# Reading a minibinder's interface with a DUF2288 protein

The binder covers a mixed surface on its target, a DUF2288 domain-containing protein from Gammaproteobacteria. Strands supply a floor of mostly nonpolar side chains, neighboring helices add acidic, basic and aromatic groups, and a loop presents an arginine beside a proline.

Target sequence: MSDSVDPNELNKAKLNLETAKIAWDDLQRYFASGHLLAVAPGLDIVTVAHSISIDDKAVVEGWLNEKKLGPVSDDQARNWHDQKADLWAVVVRPWVLVQDRN

Starting minibinder, 75 residues: SSLREQKEEVREKGHQNLSKQLIKEMMELNGEDEEAPGLSEKEKKRVWDKFAKKIKKKYDKKIKKYDREVDKAFQ

Here is the predicted structure of the unmutated complex.
């Protein structure tokens, strides 16, 4: 564990402490308003939240183009509803990022 | 030790519950931000940042209080 303070590492540490598993029923309205972004299982949701928070447009656009980050589809929302899913979530204005780690 | 493992399990469950409450309040803040009439994006961000800081400080205090309660319970 590093003792040095890197501003990006400090910001990532804070975001990691501010993640939690949230039931789909509590997320559904943010899906309905278009403010829910799904993060692919292979990405670290904290890293994604951090990149958005620092406005790293190139990295974020790359994930969007690769479909590793994007809106939740109607089919996925229905599946999560039917499964009564709990998703990892982090808030980065104006988004709520979610990830299914099943 | 089994007692030490039980203490850590209780602490972690409490932290998870408090983090869940924090996230729910932060999501509500996003909803209010989207519905704020008459404010520019710069003004909305300033207001959002102010309340987000208050929410996070509140939960920092709740976590510290919870940790003290766990420490006392497992003395």
């Amino acid at each position: 564990m590093s003792d040095s303070v890197d501003p990006n590492e400090l910001n990532k540490a804070k975001l990691n402490l501010e993640t939690a598993k949230i039931a789909w029923d509590d997320l559904q309205r943010y899906f309905a308003s278009g403010h829910l972004l799904a993060v692919a299982p292979g990405l670290d949701i904290v890293t994604v939240a951090h990149s958005i928070s620092i406005d790293d447009k190139a990295v974020v656009e790359g994930w969007l183009n690769e479909k590793k980050l994007g809106p939740v589809s109607d089919d996925q929302a229905r599946n999560w509803h039917d499964q009564k899913a709990d998703l990892w979530a982090v808030v980065v204005r104006p988004w709520v990022l979610v990830q299914d780690r099943n | 030790s089994s007692l030490r493992e039980q203490k850590e399990e209780v602490r972690e469950k409490g932290h998870q519950n408090l983090s869940k409450q924090l996230i729910k309040e932060m999501m509500e803040l996003n909803g209010e931000d989207e519905e704020a009439p008459g404010l520019s994006e710069k003004e909305k961000k300033r207001v959002w940042d102010k309340f987000a800081k208050k929410i996070k400080k509140k939960y920092d205090k709740k976590i510290k209080k919870y940790d003290r309660e766990v420490d006392k319970a497992f003395q």

The binder's first helix makes most of the contacts. Its Ile23, Met26 and Met27 lie against a patch that includes target Ile22, Tyr30 and Val91. From the second helix, Trp48 and Glu41 reach target Arg93, while Lys56 pairs with target Glu18.

All structures and effects on binding here are computed predictions, not measurements. Each design adds substitutions to the working design, meaning the best sequence so far, and is compared with it.

## Design 1: K20S, L22R, M26I and E34I

Think of K20S, L22R, M26I and E34I as a large downgrade to predicted binding. On the first helix, Ser20 gives up lysine's packing against target Ile22, although it and Arg22 gain hydrogen bonds to the target backbone. Binder Ile26 still meets target Val91, but Ile34 cannot keep glutamate's hydrogen bond to target His35. Binder Asn30 also loses a hydrogen bond. These losses may add up, and the starting sequence stays.

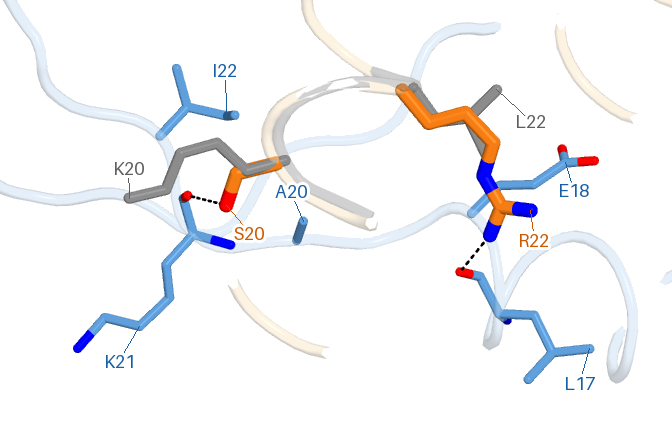
K20S and L22R near target Leu17, Glu18, Lys21 and Ile22, with old side chains gray, new ones orange and target residues blue. The close-ups each come from a single predicted structure, whose polar contacts are dashed; the description keeps to bonds found in a majority of the models.

## Design 2: N30L

Set against the working design, N30L is predicted to outperform it by a wide margin. The first helix's Asn30 hydrogen-bonds to the backbone of target Pro94 and Trp95. Leucine surrenders those bonds but nestles against target His35, Arg93 and Pro94, while binder Trp48 gains contact with target Val91. A nonpolar side chain of similar size probably suits this niche because it costs less to remove from water. N30L is carried forward.

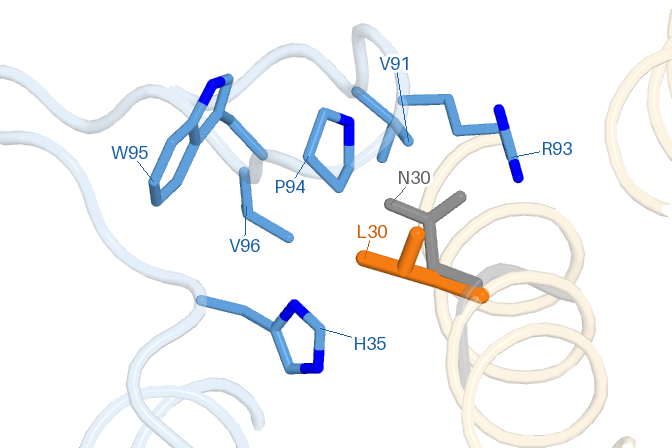
N30L among target His35, Val91, Arg93, Pro94 and Trp95.

## Design 3: K24L and E28S

Built from the working design, the K24L and E28S variant is predicted to bind neither more strongly nor more weakly. Binder Leu24 still rests against target Asp26 but loses lysine's salt bridge, and Ser28 drops the bridge to target Arg29. These first-helix charge pairs may contribute little, as is common when water competes for them. Neither substitution is kept.

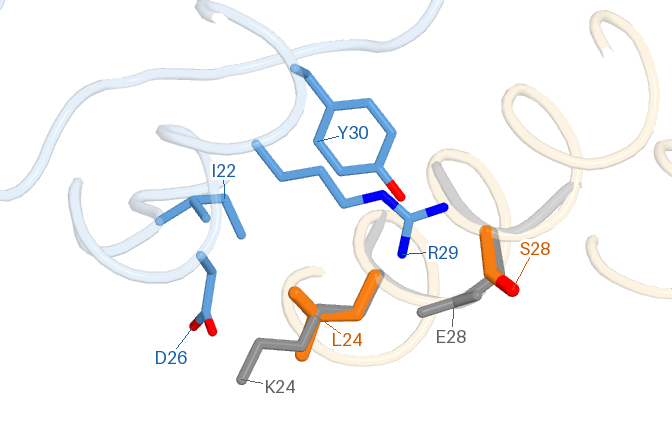
K24L and E28S beside target Asp26, Arg29 and Tyr30.

## Design 4: L30I and K56H

With L30I and K56H, the modelled complex seems more loosely bound. Binder Ile30 picks up target Tyr30 and Val91 but leaves Arg93. On the second helix, His56 replaces the salt bridge to target Glu18 with a hydrogen bond. Either isoleucine's branching near the backbone or the lost charge could be responsible. Leu30 and Lys56 stay.

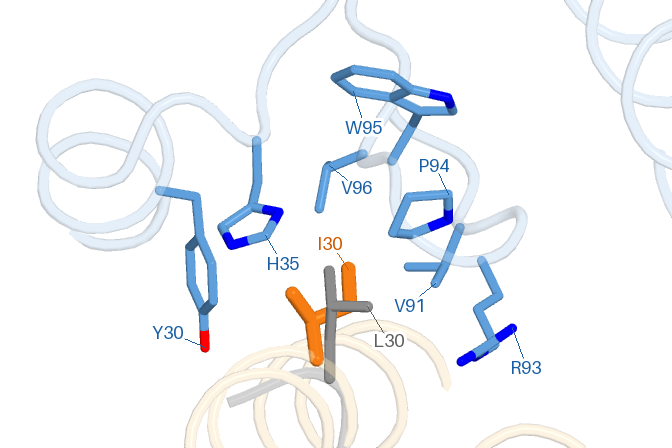
L30I with target Tyr30, His35, Val91, Arg93 and Pro94.

## Design 5: K20R, L30K, D33E and E34V

Judged against the working design, the predicted hold of the K20R, L30K, D33E and E34V variant is far looser. Binder Arg20 preserves contact with target Ile22, and Glu33 still pairs with target Arg93. Binder Lys30, however, brings a charge into leucine's niche and stops packing against that arginine, while Val34 only grazes target His35. Burying lysine is a plausible cost, though it is not tested alone. The set is dropped.

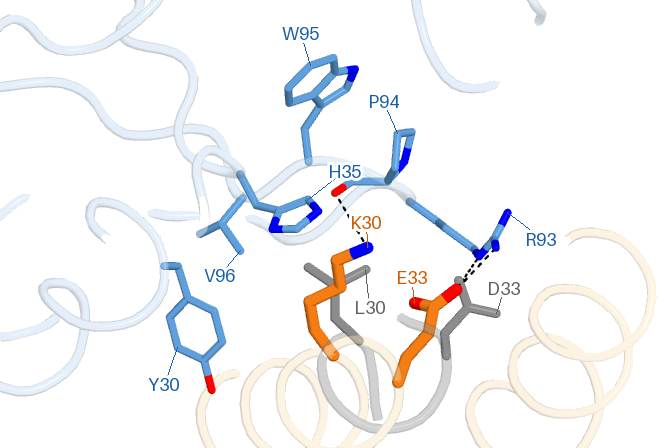
L30K and D33E near target Tyr30, His35, Arg93 and Pro94.

## Design 6: D33V and W48H

Think of D33V and W48H as neutral for predicted binding. Binder Val33 loses aspartate's salt bridge to target Arg93, and the smaller His48 keeps that arginine but no longer reaches target Val91. Other binder residues appear to compensate: Glu34 now pairs with the arginine, and Leu30 meets the valine. The working design is unchanged.

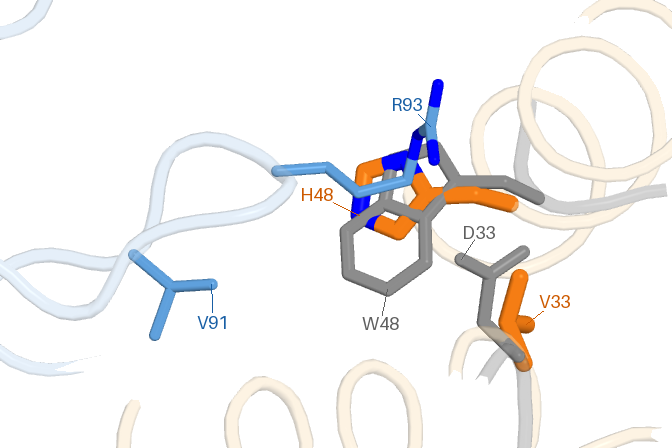
W48H and D33V beside target Val91 and Arg93.

## Design 7: E34K

In computed binding, E34K roughly matches the working design. Binder Lys34 still lies against target His35, exchanging glutamate's hydrogen bond to that residue for one to the backbone of target Ser33. A long polar side chain of either charge seems acceptable here. Glu34 stays.

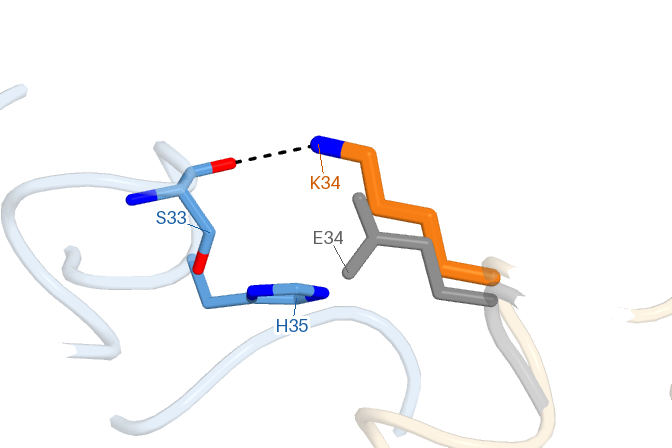
E34K next to target Ser33 and His35.

## Design 8: F51K and K58E

The F51K and K58E variant, built from the working design, is predicted to be the stronger binder. Neither second-helix position touches the target consistently, before or after. Elsewhere, binder Leu30 gains target Val91, binder Tyr59 hydrogen-bonds to the backbone of target Leu17, and binder Ile23 loses target Glu18. The helices may settle differently, but direct contacts do not explain the gain. Both substitutions are carried forward.

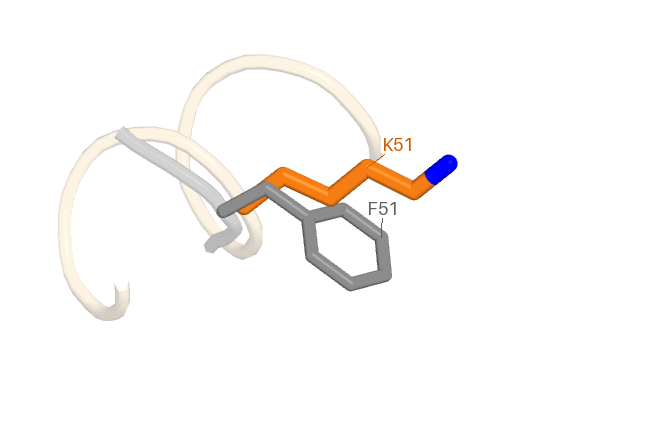
F51K, with no target residue close enough to be drawn.

## Design 9: I23L

With I23L, the modelled complex seems just as tightly bound. This first-helix side chain keeps target Ala20 and Ile22, leaves Thr19, and reaches Ala89 and Val90 on the strand floor. Nearby, binder Met27 trades target Val96 for Ile22. The packing appears rearranged without net benefit, so the working design retains Ile23.

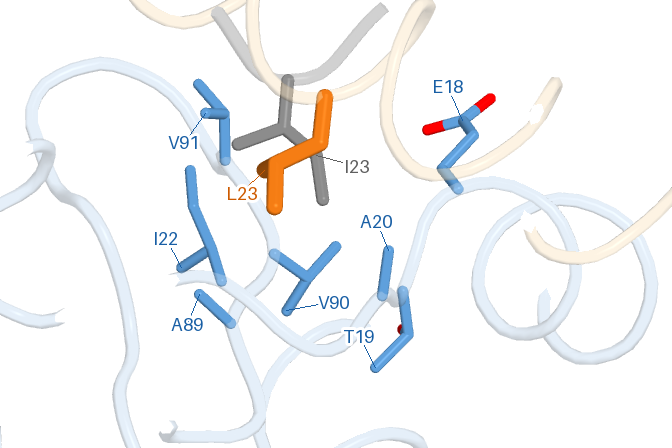
I23L against target Thr19, Ala20, Ile22, Ala89 and Val90.

## Design 10: L22Q, I23T, K24A and M26F

Compared with the working design, the L22Q, I23T, K24A and M26F variant has a much looser predicted hold. Binder Gln22 leaves target Glu18, Thr23 retains only target Ile22, and Ala24 loses target Asp26. The bulkier binder Phe26 still meets target Val91. Thinner packing along the first helix is a likely cause, though no single substitution can be blamed. None is kept.

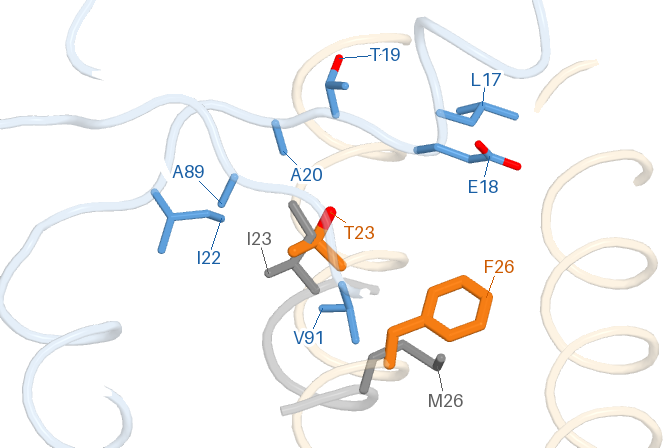
I23T and M26F near target Thr19, Ala20, Ile22 and Val91.

## Design 11: S19F, K24R, M26F and K45W

Think of S19F, K24R, M26F and K45W as a severe downgrade to expected binding. Beforehand, binder Ser19 hydrogen-bonds to the backbone of target Leu17, Lys24 pairs with target Asp26, Met26 covers target Val91, and Lys45 brushes target Arg93. The variant cannot be placed reliably on the target, so its contacts are unknown. Crowding by the new aromatic rings is only a possibility. The working design stands.

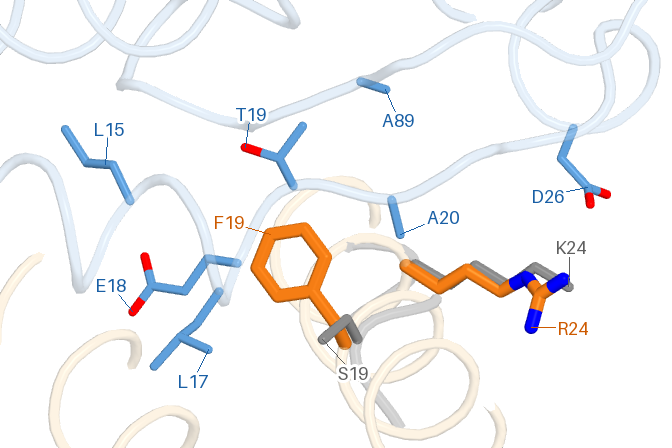
S19F and K24R, laid onto the earlier design's pose, near target Leu17, Glu18 and Asp26.

## Design 12: K56Y

On its own, K56Y is predicted to underperform the working design. Binder Tyr56 still leans on target Glu18 but cannot form lysine's salt bridge, and binder Leu30 loses target Val91. Together with the design containing K56H, this suggests that a positive charge at position 56 supplies something packing alone does not. Lys56 stays.

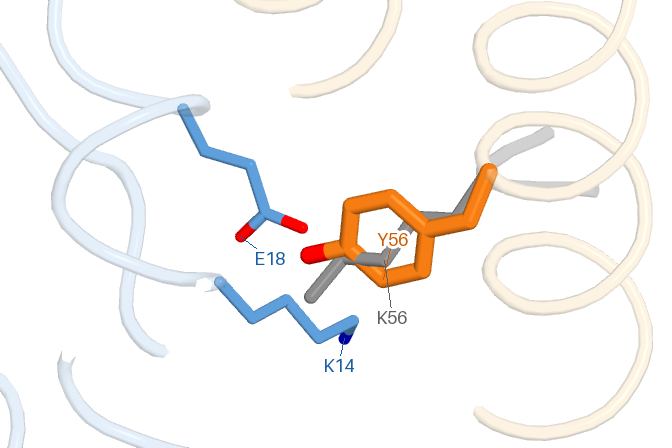
K56Y beside target Lys14 and Glu18.

## Design 13: I23L, D33V, E58K and I63F

Made from the working design, the I23L, D33V, E58K and I63F variant is the stronger binder in the prediction. On the second helix, Phe63 reaches target Leu17, where isoleucine has no lasting contact. Binder Leu23 again extends to target Ala89 and Val90, Val33 gives up the bridge to target Arg93, and the restored Lys58 stays clear of the target.

The new aromatic contact is an appealing explanation, since I23L and D33V each appear in an earlier neutral design, but I63F is not isolated. All four substitutions are carried forward.

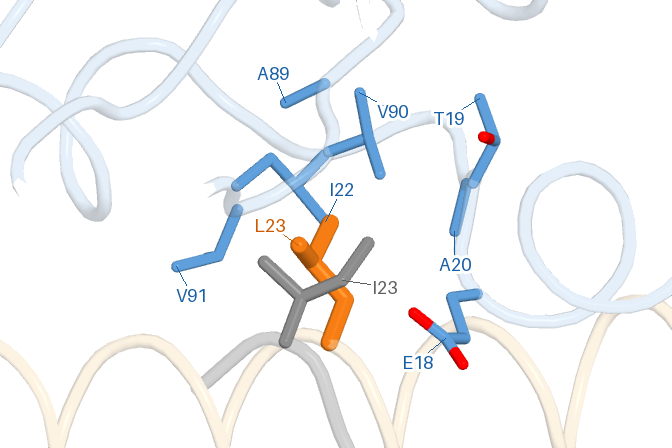
I23L with target Ala20, Ile22, Ala89, Val90 and Val91.

## Design 14: E28F, L30Y, E35F and K56R

With E28F, L30Y, E35F and K56R, the modelled complex seems far more loosely bound. Binder Tyr30 adds packing and hydrogen bonds around target His35 and Pro94, and Arg56 preserves the bridge to target Glu18. Yet both new phenylalanines remove salt bridges to target Arg29, and binder Glu34 loses contacts with target His35 and Arg93. Tyrosine may crowd its neighbor, or the combined loss of charge pairs may be too great. The set is dropped.

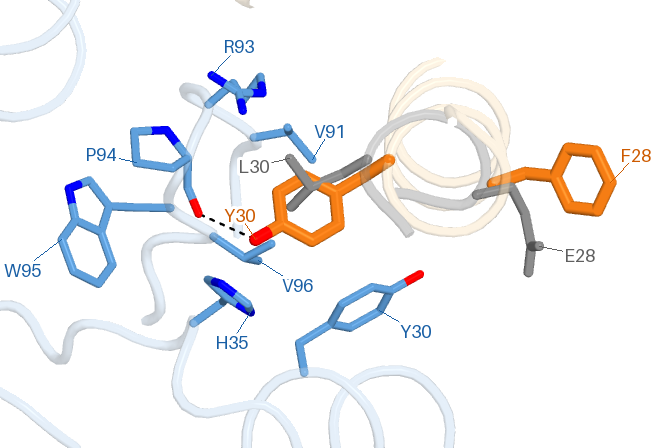
L30Y and E28F near target Tyr30, His35, Arg93 and Pro94.

## Design 15: K20E and G31M

Judged against the working design, the K20E and G31M variant's predicted hold is neither firmer nor looser. Binder Met31 settles against target Arg29 and Tyr30, which glycine scarcely reaches. Meanwhile, binder Glu20 leaves target Ile22, and binder Glu35 loses its bridge to target Arg29. Gains and losses may cancel, and neither substitution is kept.

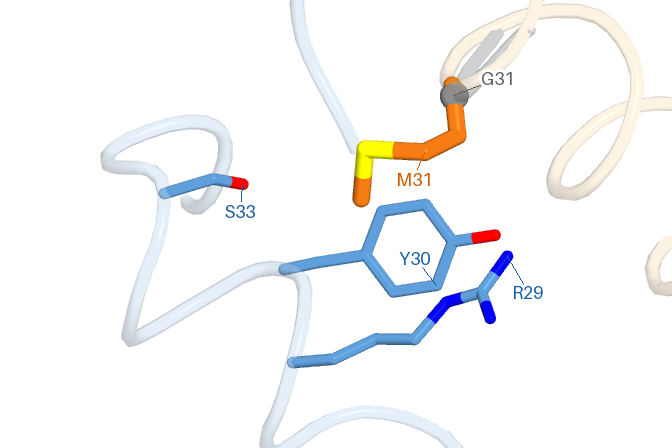
G31M beside target Arg29, Tyr30 and Ser33.

## Design 16: K44E

Think of K44E as a neutral substitution for computed binding. Reversing this second-helix charge turns a glancing contact with target Arg93 into a salt bridge. However, binder Glu34 loses its packing against that arginine, and Leu30 slips from target Val91. The arginine already has acidic partners, so another may add little. Lys44 stays.

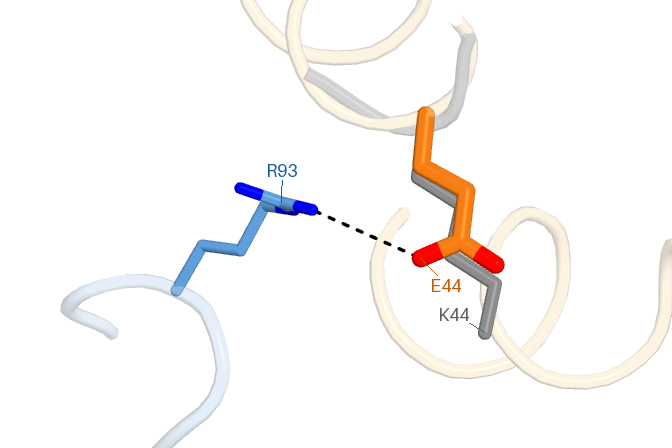
K44E next to target Arg93.

## Design 17: L22Q, K45E, W48F and D60E

As a set, L22Q, K45E, W48F and D60E are predicted to perform about as well as the working design. Binder Gln22 exchanges packing against target Glu18 for a hydrogen bond to the backbone of target Leu17. Binder Phe48 retains target Val91 and Arg93, suggesting that a smaller ring suffices. Binder position 45 remains marginal and position 60 stays off the interface. None is adopted.

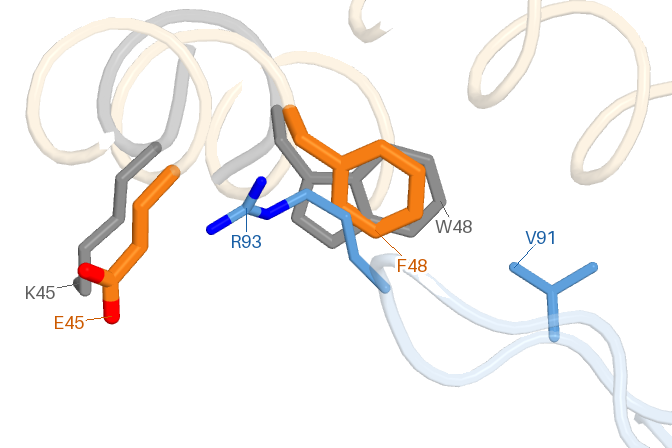
W48F and K45E near target Val91 and Arg93.

## Design 18: N17K, E25K, K45E and Y66L

Built from the working design, the N17K, E25K, K45E and Y66L variant is expected to bind about equally well. Binder positions 17, 25 and 66 have no persistent target contact in either form, and Glu45 only skims target Arg93, as lysine does. Binder Glu28 loses its bridge to target Arg29 without evident cost. The working design is retained.

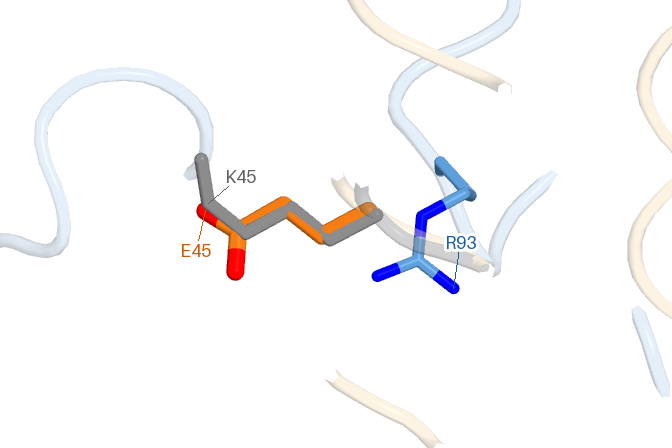
K45E beside target Arg93.

## The resulting binder

Design 13 ranks highest overall, with a confidently modelled interface and far better predicted binding than the start. It carries I23L, N30L, D33V, F51K and I63F, with position 58 back at its starting lysine.

Final sequence: SSLREQKEEVREKGHQNLSKQLLKEMMELLGEVEEAPGLSEKEKKRVWDKKAKKIKKKYDKKFKKYDREVDKAFQ

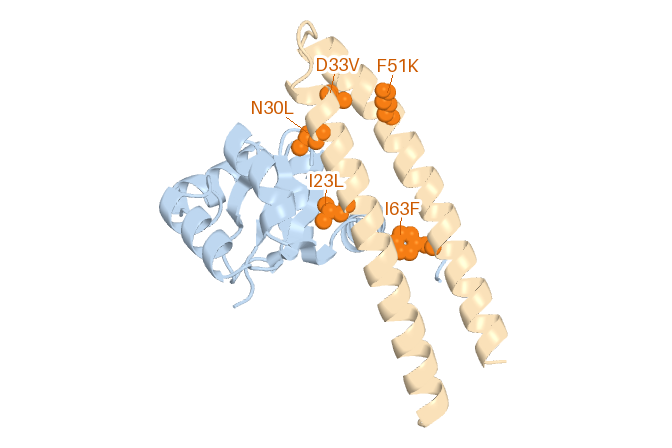
The whole final complex, with the target pale blue, the binder pale orange and side chains that differ from the start shown as orange spheres.

## What this target wants from a binder

The predictions favor a nonpolar stripe along the binder's first helix. The clearest preference is leucine at position 30, against target Val91, Arg93 and Pro94. Leucine or isoleucine at binder position 23 covers target Ala20 and Ile22. Binder Met26 and Met27 complete the stripe, although Met27 is never varied and Met26 changes only alongside other residues.

On the second helix, the predictions favor a positive charge at position 56, facing target Glu18, and accept several aromatic side chains at position 48, beside target Arg93. Binder Phe63, against target Leu17, and Lys51, away from the interface, both belong to favored combinations, but their separate contributions are unknown. Individual salt bridges to target Asp26, Arg29 and Arg93 appear more negotiable.

The predictions argue against asparagine at binder position 30 and against removing the charge at 56. With less certainty, because the substitutions come in groups, they also disfavor isoleucine, lysine or tyrosine at 30, a small polar residue at 23, replacing Met26, and adding several bulky rings to the binding face at once.